# Designing a minibinder for a DUF3303 protein

The target is a DUF3303 domain-containing protein from Candidatus Woesearchaeota.

Target sequence: MGILFKTYNGKHQLHLYQETWRFADKKDLDSVLSLFSPLEMKKIKMKNVGNFMELEFGGVIVECADLKDLKQKFSLLAEMKDKFQKMVEQKKK

Starting binder: SPALDEFIKVVAEILKNYAKLASEEELERHVRLIVEEAKENGRAAKVFPLKDVDLQMFAEYEEDENGNISLEILVYPLPKKGGNQ

This is the structural model for those sequences.
């Protein structure tokens, strides 16, 4: 999984490449969705898969106002990825 | 520059937390290295061997006529195939 960090003229972006995440908790899903502008939301696909809500990213950009905002938004993404990874690990074991 | 230094440190912190590939200090050194090379050469590409993965990094640095800086850092962790130390 690749991560693109971009900075230009004091503005920062995170570019999220093709990934598919699953959420058991709608609050977690809504938190992640809150990071994307309406235009970026059009690049995101959502569906139900069993008891999970599946979110597929299609090359989305998270706009960040400053480095503090960048860290906060990324921390949320890292937390959600960690929750997803733990779910995958529990299924395999 | 102070702004670039801060960006490098934030990127390293993000990489540590998101990918958990190495210590923050090691990641900062790698990010700083590739940014400095991109600043000098316009672009840089390096593979940094870590314990469980190779960290592939690409950077592209541009400065326009007004002094505005555009910097891109792409980080791509690859599994080690050969198992060589």
């Amino acid at each position: 999984m690749g991560i693109l960090f971009k900075t230009y003229n004091g503005k920062h972006q995170l570019h999220l490449y093709q990934e598919t995440w699953r959420f058991a908790d709608k609050k977690d899903l809504d938190s992640v969705l809150s990071l994307f502008s309406p235009l970026e939301m059009k690049k995101i696909k959502m569906k139900n898969v069993g008891n999970f809500m599946e979110l597929e990213f299609g090359g989305v950009i998270v706009e960040c106002a400053d480095l503090k905002d960048l860290k906060q938004k990324f921390s949320l993404l890292a937390e959600m990825k960690d929750k997803f990874q733990k779910m995958v690990e529990q299924k395999k074991k | 520059s102070p702004a670039l230094d801060e960006f490098i440190k934030v990127v390293a912190e993000i990489l540590k937390n998101y990918a958990k590939l190495a210590s923050e200090e090691e990641l900062e050194r790698h990010v700083r290295l590739i940014v400095e090379e991109a600043k000098e050469n316009g672009r840089a590409a390096k593979v940094f061997p870590l314990k469980d993965v190779d960290l592939q990094m690409f950077a592209e640095y541009e400065e326009d006529e007004n002094g505005n800086i555009s910097l891109e850092i792409l980080v791509y962790p690859l599994p080690k195939k050969g198992g060589n130390q």

All structures and binding outcomes here are computed predictions, not measurements.

## Helix 1 and strand 3

Problem: Is Y18D+S70T predicted to disrupt the binder's association with the target?

Solution: No, predicted association is about the same. Binder Tyr18, in helix 1, packs against target Met1, Ile3, Phe74, Ala78 and Lys81 and hydrogen-bonds to Glu19. The smaller aspartate keeps only Phe74, while binder Thr70, in strand 3, touches target Tyr8 as serine did. The contacts don't explain why the loss costs so little. The starting design remains the parent sequence.

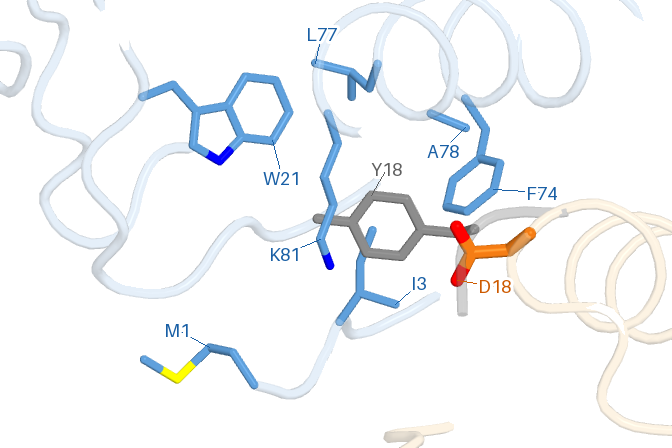
Y18D near target Met1, Ile3 and Phe74, with the old side chain gray, the new one orange and target residues blue. Each close-up shows one of several predicted models, with close polar atoms joined by dashes; the text goes by what most predictions agree on, which may be fewer bonds.

Problem: Is I14Y+L71V bad news for predicted binding?

Solution: No, it's neutral news, and the parent sequence stays. At binder position 14, tyrosine keeps target Phe5 and Phe74 and trades Leu70 for Leu14, Leu77 and Ala78. Binder Val71 keeps its backbone hydrogen bond to target Thr7 and adds packing there. Binder Tyr18 loses target Met1 and Phe74, so gains and losses may cancel.

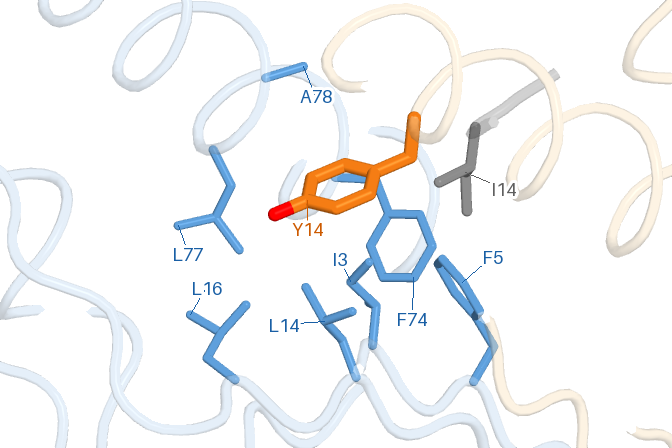
I14Y among target Phe5, Leu14, Phe74 and Leu77.

Problem: Tag the prediction for V10T+Y76W: better, worse or tie.

Solution: Better. Binder Thr10, similar in shape to valine, still packs on target Leu67 and Lys71. Binder Trp76 keeps target Gly2 but loses Met1. Elsewhere, binder Ile14 gains target Lys71 and binder Glu72 gains target Leu4, hinting at a favorable shift in fit. Both mutations enter the parent sequence.

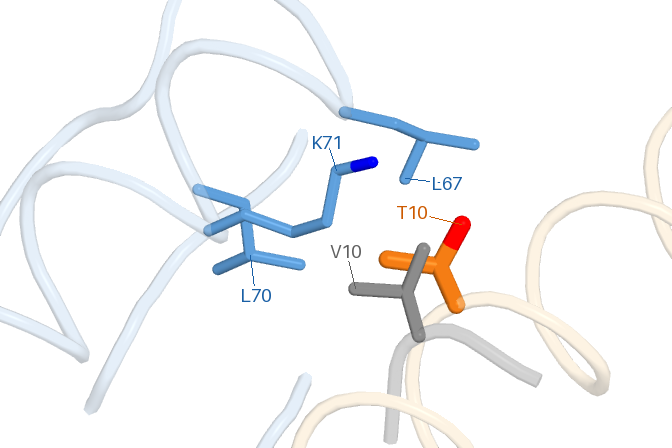
V10T beside target Leu67, Leu70 and Lys71.

Problem: Does Y18W+I73T disrupt the modelled association?

Solution: Yes, it weakens, so the parent sequence is unchanged. In this parent, binder Tyr18 hydrogen-bonds to the target's Met1 backbone and packs on Ile3 and Phe74. Tryptophan retains only Phe74. Binder Thr73 keeps its backbone bond to target Phe5 but puts a polar group near that greasy ring. Either change could be responsible.

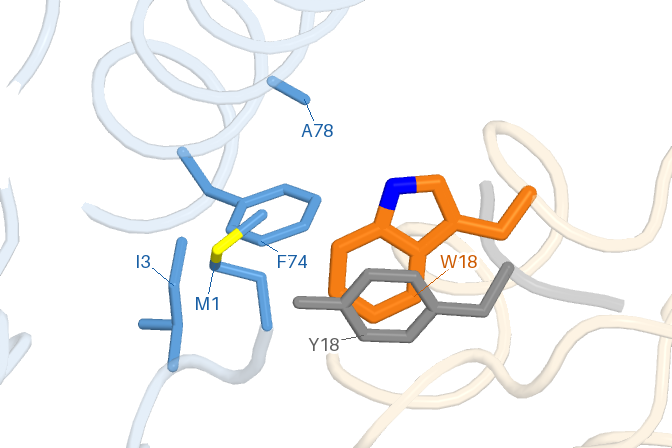
Y18W near target Met1, Ile3 and Phe74.

## Around the target's N-terminus

Problem: Does W76F+G83A spell trouble for predicted binding?

Solution: No, it makes little difference, and neither mutation is kept. Binder Phe76 lies against target Gly2 as tryptophan does, suggesting that a smaller ring suffices in this parent sequence. Binder position 83, in a loop, makes no lasting target contact either way.

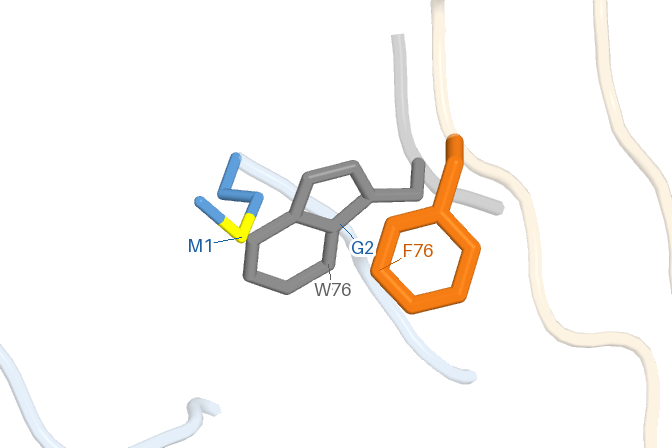
W76F beside target Met1 and Gly2.

Problem: Is L71Q+L74W+W76T predicted to be better, worse or a tie?

Solution: Worse, so the parent sequence stands. Binder Gln71 keeps the backbone bond to target Thr7, and binder Trp74 adds target Gly2 to leucine's contacts with Ile3, Leu4 and Tyr17. Binder Thr76, however, only grazes target Met1 and Gly2. Losing the ring at 76 may matter, though the other mutations could contribute.

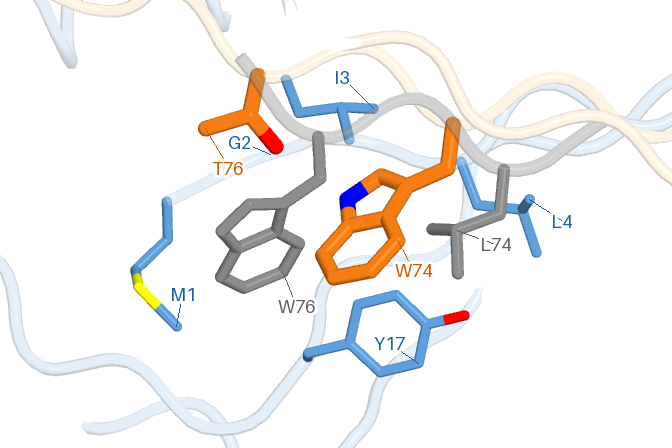
L74W+W76T with target Gly2, Ile3, Leu4 and Tyr17.

Problem: Is N68L+L74D expected to disrupt association?

Solution: No, predicted association is promoted, and both mutations join the parent sequence. Binder Asp74 gives up target Ile3, keeps Leu4 and Tyr17, and gains a hydrogen bond to Tyr17, whose hydroxyl is a natural partner for a carboxylate. Binder Trp76 now reaches that tyrosine too. At the strand's other end, binder Leu68 adds target Asn9 to its Tyr8 contact. Either end could supply the gain.

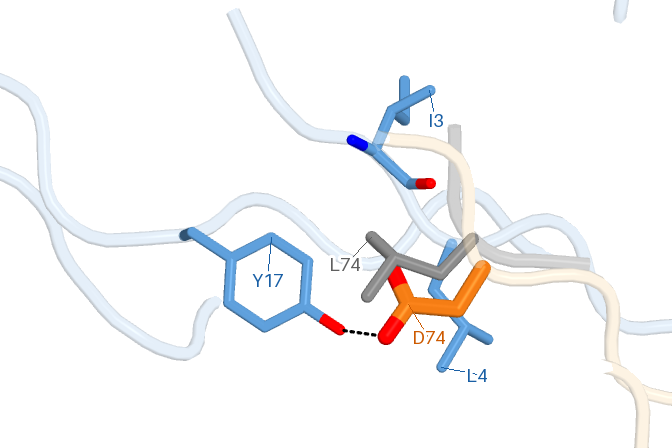
L74D near target Ile3, Leu4 and Tyr17.

## The middle of the interface

Problem: Is T10Y+L71H bad news for modelled binding?

Solution: Yes, predicted binding suffers badly, and no reliable complex emerges. In the parent sequence, which stays, binder Thr10 sits against target Leu67 and Lys71, while binder Leu71 pairs with target Thr7 through the backbone. Rings at these positions might crowd the interface, but there are no trustworthy new contacts to check.

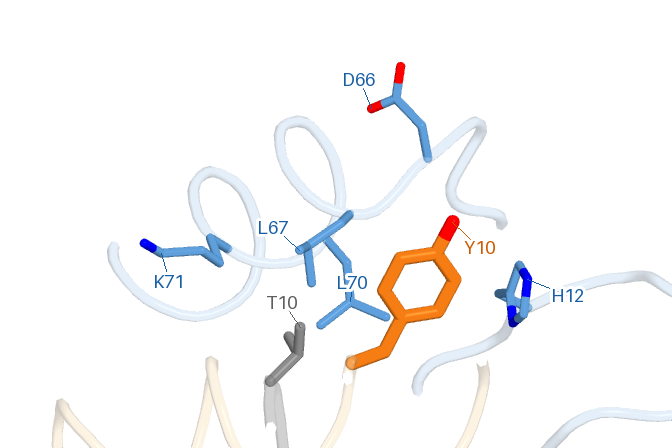
T10Y near target Leu67, Leu70 and Lys71.

Problem: Tag the computed outcome of D64G+L68F+I73A: better, worse or tie.

Solution: Much worse, with no dependable binding arrangement, and the variant is dropped. Glycine removes the side chain of binder Asp64, a strand 2 residue that hydrogen-bonds to target Tyr8. Phenylalanine adds bulk by target Tyr8 and Asn9, and alanine shrinks the binder residue paired with target Phe5. Glycine and alanine also favor strands less, so the binder's sheet may suffer.

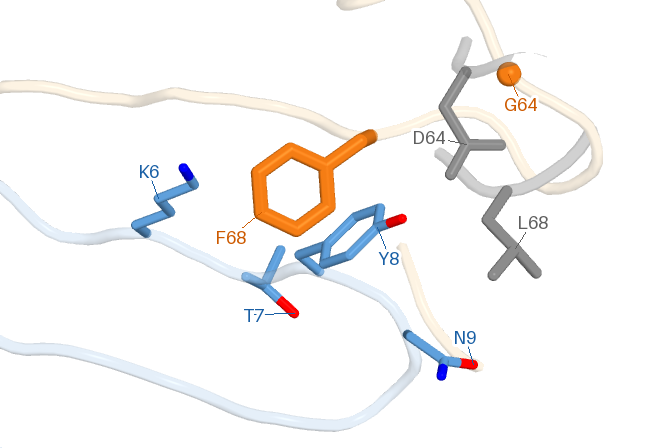
L68F+D64G near target Tyr8 and Asn9, laid onto the parent sequence's pose.

Problem: Does V11T+L71F disrupt the predicted association?

Solution: Yes, severely, and the binder's placement becomes uncertain. Binder Val11 packs on target Phe5, a hydrophobic neighbor that may suit threonine's hydroxyl poorly. Phenylalanine also enlarges the binder residue paired with target Thr7. The two effects can't be separated, and the parent sequence stays.

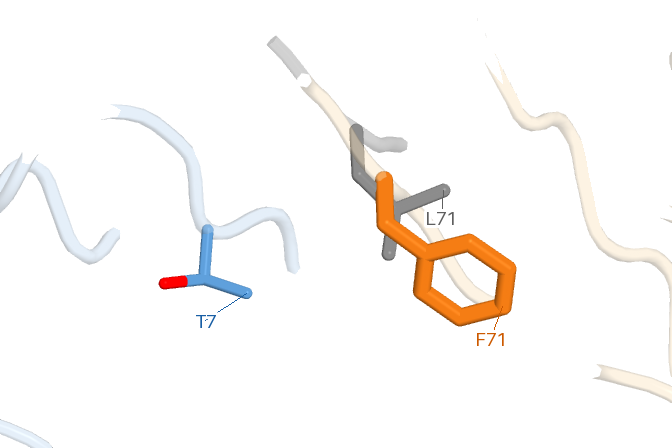
L71F beside target Thr7.

Problem: Does I14R+S70L spell trouble for predicted binding?

Solution: Yes, serious trouble: no convincing complex forms, and neither mutation is kept. Binder Ile14 nestles among target Phe5, Leu70, Lys71 and Phe74. Tyrosine was tolerated here in an earlier variant, but arginine brings positive charge to a largely oily patch beside a lysine. That seems a likelier cause than leucine replacing binder Ser70 by target Tyr8.

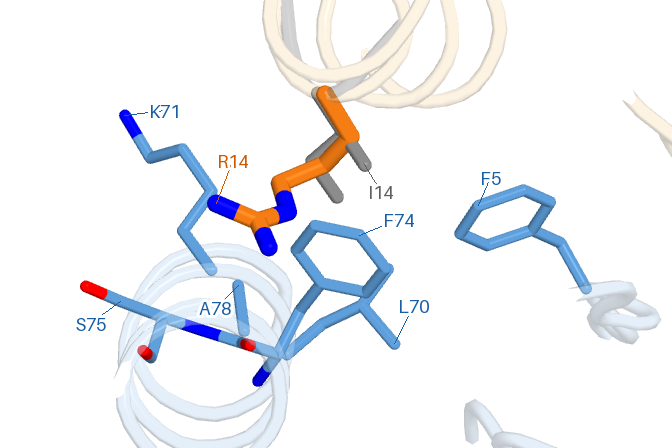
I14R near target Phe5, Leu70, Lys71 and Phe74, laid onto the parent sequence's pose.

Problem: Is the prediction for I69V+L71F+W76F better, worse or a tie?

Solution: Much worse, so the parent sequence holds. Binder Val69 still just brushes target Thr7, Tyr8 and Asn9, and the contacts of binder positions 71 and 76 persist. Binder Phe7 loses target Lys6 and binder Leu68 loses target Asn9, which hardly explains the drop. L71F has now accompanied two large losses, making it a suspect, though it never appears alone.

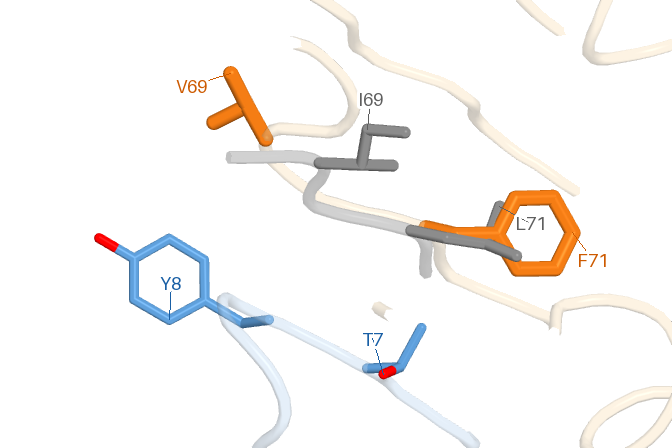
L71F+I69V alongside target Thr7 and Tyr8.

## The two ends of helix 1

Problem: Is N17H+L21G predicted to disrupt association?

Solution: No, it is predicted to promote it, and both mutations pass into the parent sequence. Binder His17 keeps asparagine's contact with target Phe74 and also reaches Ala78. Binder position 21 has no persistent target contact before or after, so any benefit from glycine is probably indirect, perhaps through the loop's shape.

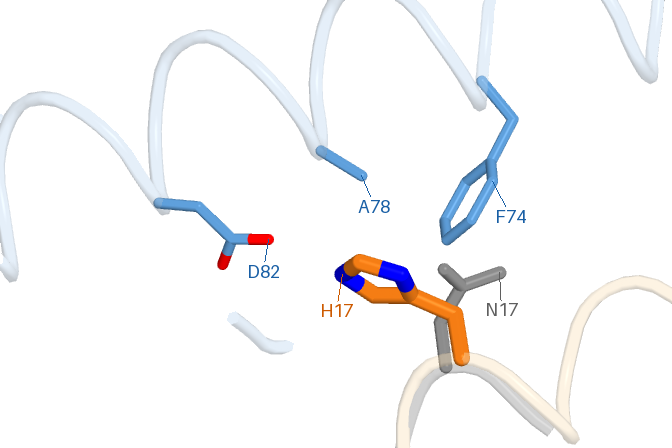
N17H near target Phe74, Ala78 and Asp82.

Problem: Is E6R+F7Q+L15Y bad news for computed binding?

Solution: Yes, very bad, and the parent sequence stays. Binder Phe7 packs along target Phe5, Lys6 and Thr7, whereas glutamine only skims Thr7, His12 and Leu67. Binder position 6 remains marginal. Binder Tyr15 gains hydrogen bonds to the backbone of target Ile3 and Phe5, but binder Val75 loses its own bond to Ile3 and its packing on Phe5. The tyrosine may be competing with the strand pairing.

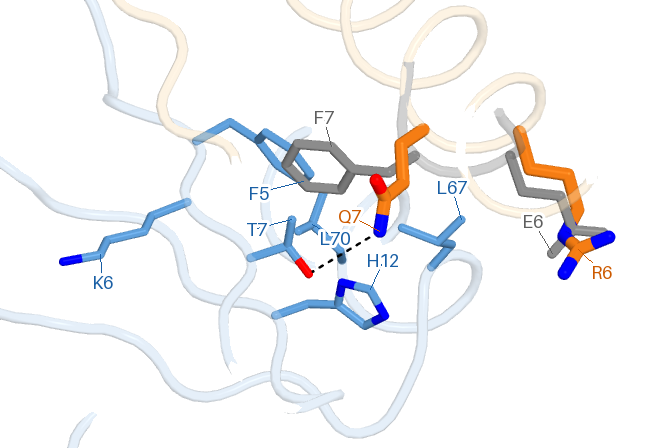
F7Q+E6R near target Phe5, Thr7, His12 and Leu67.

## Along the paired strands

Problem: Tag the prediction for H17T+S70M+D74E: better, worse or tie.

Solution: Better, and all three enter the parent sequence. Binder Met70 keeps target Tyr8 and stretches to Lys6. Binder Glu74 preserves the packing on target Leu4 and Tyr17 and the hydrogen bond to Tyr17. Binder Thr17 holds target Phe74 but releases Ala78. Methionine's longer reach is a plausible, unproven source of the gain.

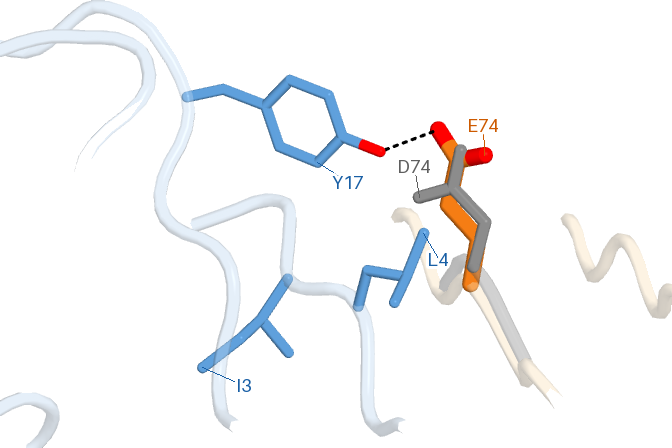
D74E with target Ile3, Leu4 and Tyr17.

Problem: Does P2S+I73V+W76F disrupt the modelled association?

Solution: Yes, sharply, so none is kept. Binder position 2 stays clear of the target, binder Val73 keeps its backbone bond to target Phe5, and binder Phe76 still touches target Gly2 and Tyr17. The contacts offer no explanation. Every variant that shrinks binder Ile73 fares worse, but W76F is also suspect, since its only tie came before binder Trp76 reached target Tyr17.

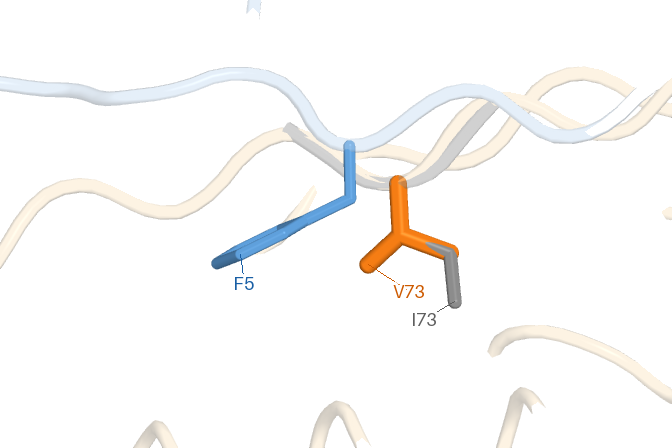
I73V beside target Phe5.

Problem: Does Y18F+P77V spell trouble for predicted binding?

Solution: Yes, it falls steeply, and the parent sequence stays. Lacking a hydroxyl, binder Phe18 packs on target Met1 instead of hydrogen-bonding to it, and loses Ile3. Binder Val77 gains a backbone bond to target Met1, where proline only packed. The tyrosine's bond may matter in this parent, although the starting design, which lacked it, tolerated aspartate at 18.

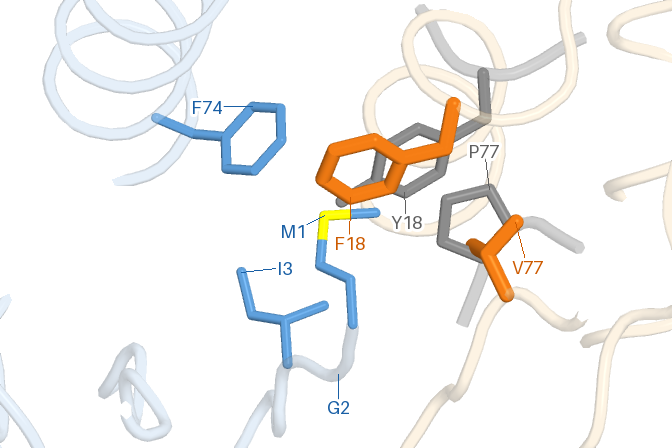
Y18F+P77V around target Met1, Gly2, Ile3 and Phe74.

## What the target wants

The best design carries V10T+N17T+L21G+N68L+S70M+L74E+Y76W. It is predicted to bind far better than the starting design, with a confidently modelled interface.

Final binder: SPALDEFIKTVAEILKTYAKGASEEELERHVRLIVEEAKENGRAAKVFPLKDVDLQMFAEYEEDENGLIMLEIEVWPLPKKGGNQ

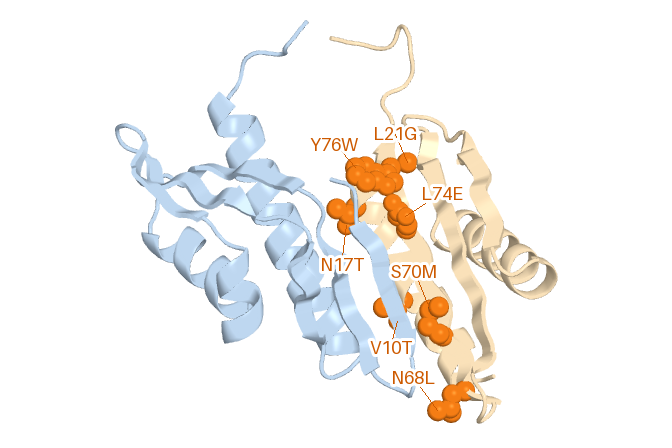
The final complex, with the target pale blue, the binder pale orange and side chains that differ from the start as orange spheres.

The predictions favor a strand that pairs with the target's backbone, with binder Leu71, Ile73 and Val75 bonding to target Thr7, Phe5 and Ile3. Between these, they favor long side chains: binder Met70 over target Lys6 and Tyr8, binder Glu72 in a salt bridge with Lys6, and an acid at 74 bonding to target Tyr17. At the ends, binder Asp64 bonds to target Tyr8, and binder Trp76 covers target Gly2 and Tyr17.

In helix 1, they favor hydrophobic binder Phe7, Val11 and Ile14 around target Phe5, with compact Thr10 against target Leu67 and Lys71. Binder Glu13 forms a salt bridge with that lysine, and binder Tyr18 links target Phe74 to the Met1 backbone.

Because the mutations come in groups, the cautions are tentative. On the binder, the predictions argue against rings at 10 or 71, polar replacements at 7 or 11, positive charge at 14, a smaller residue at 73, and anything that displaces the backbone pairing.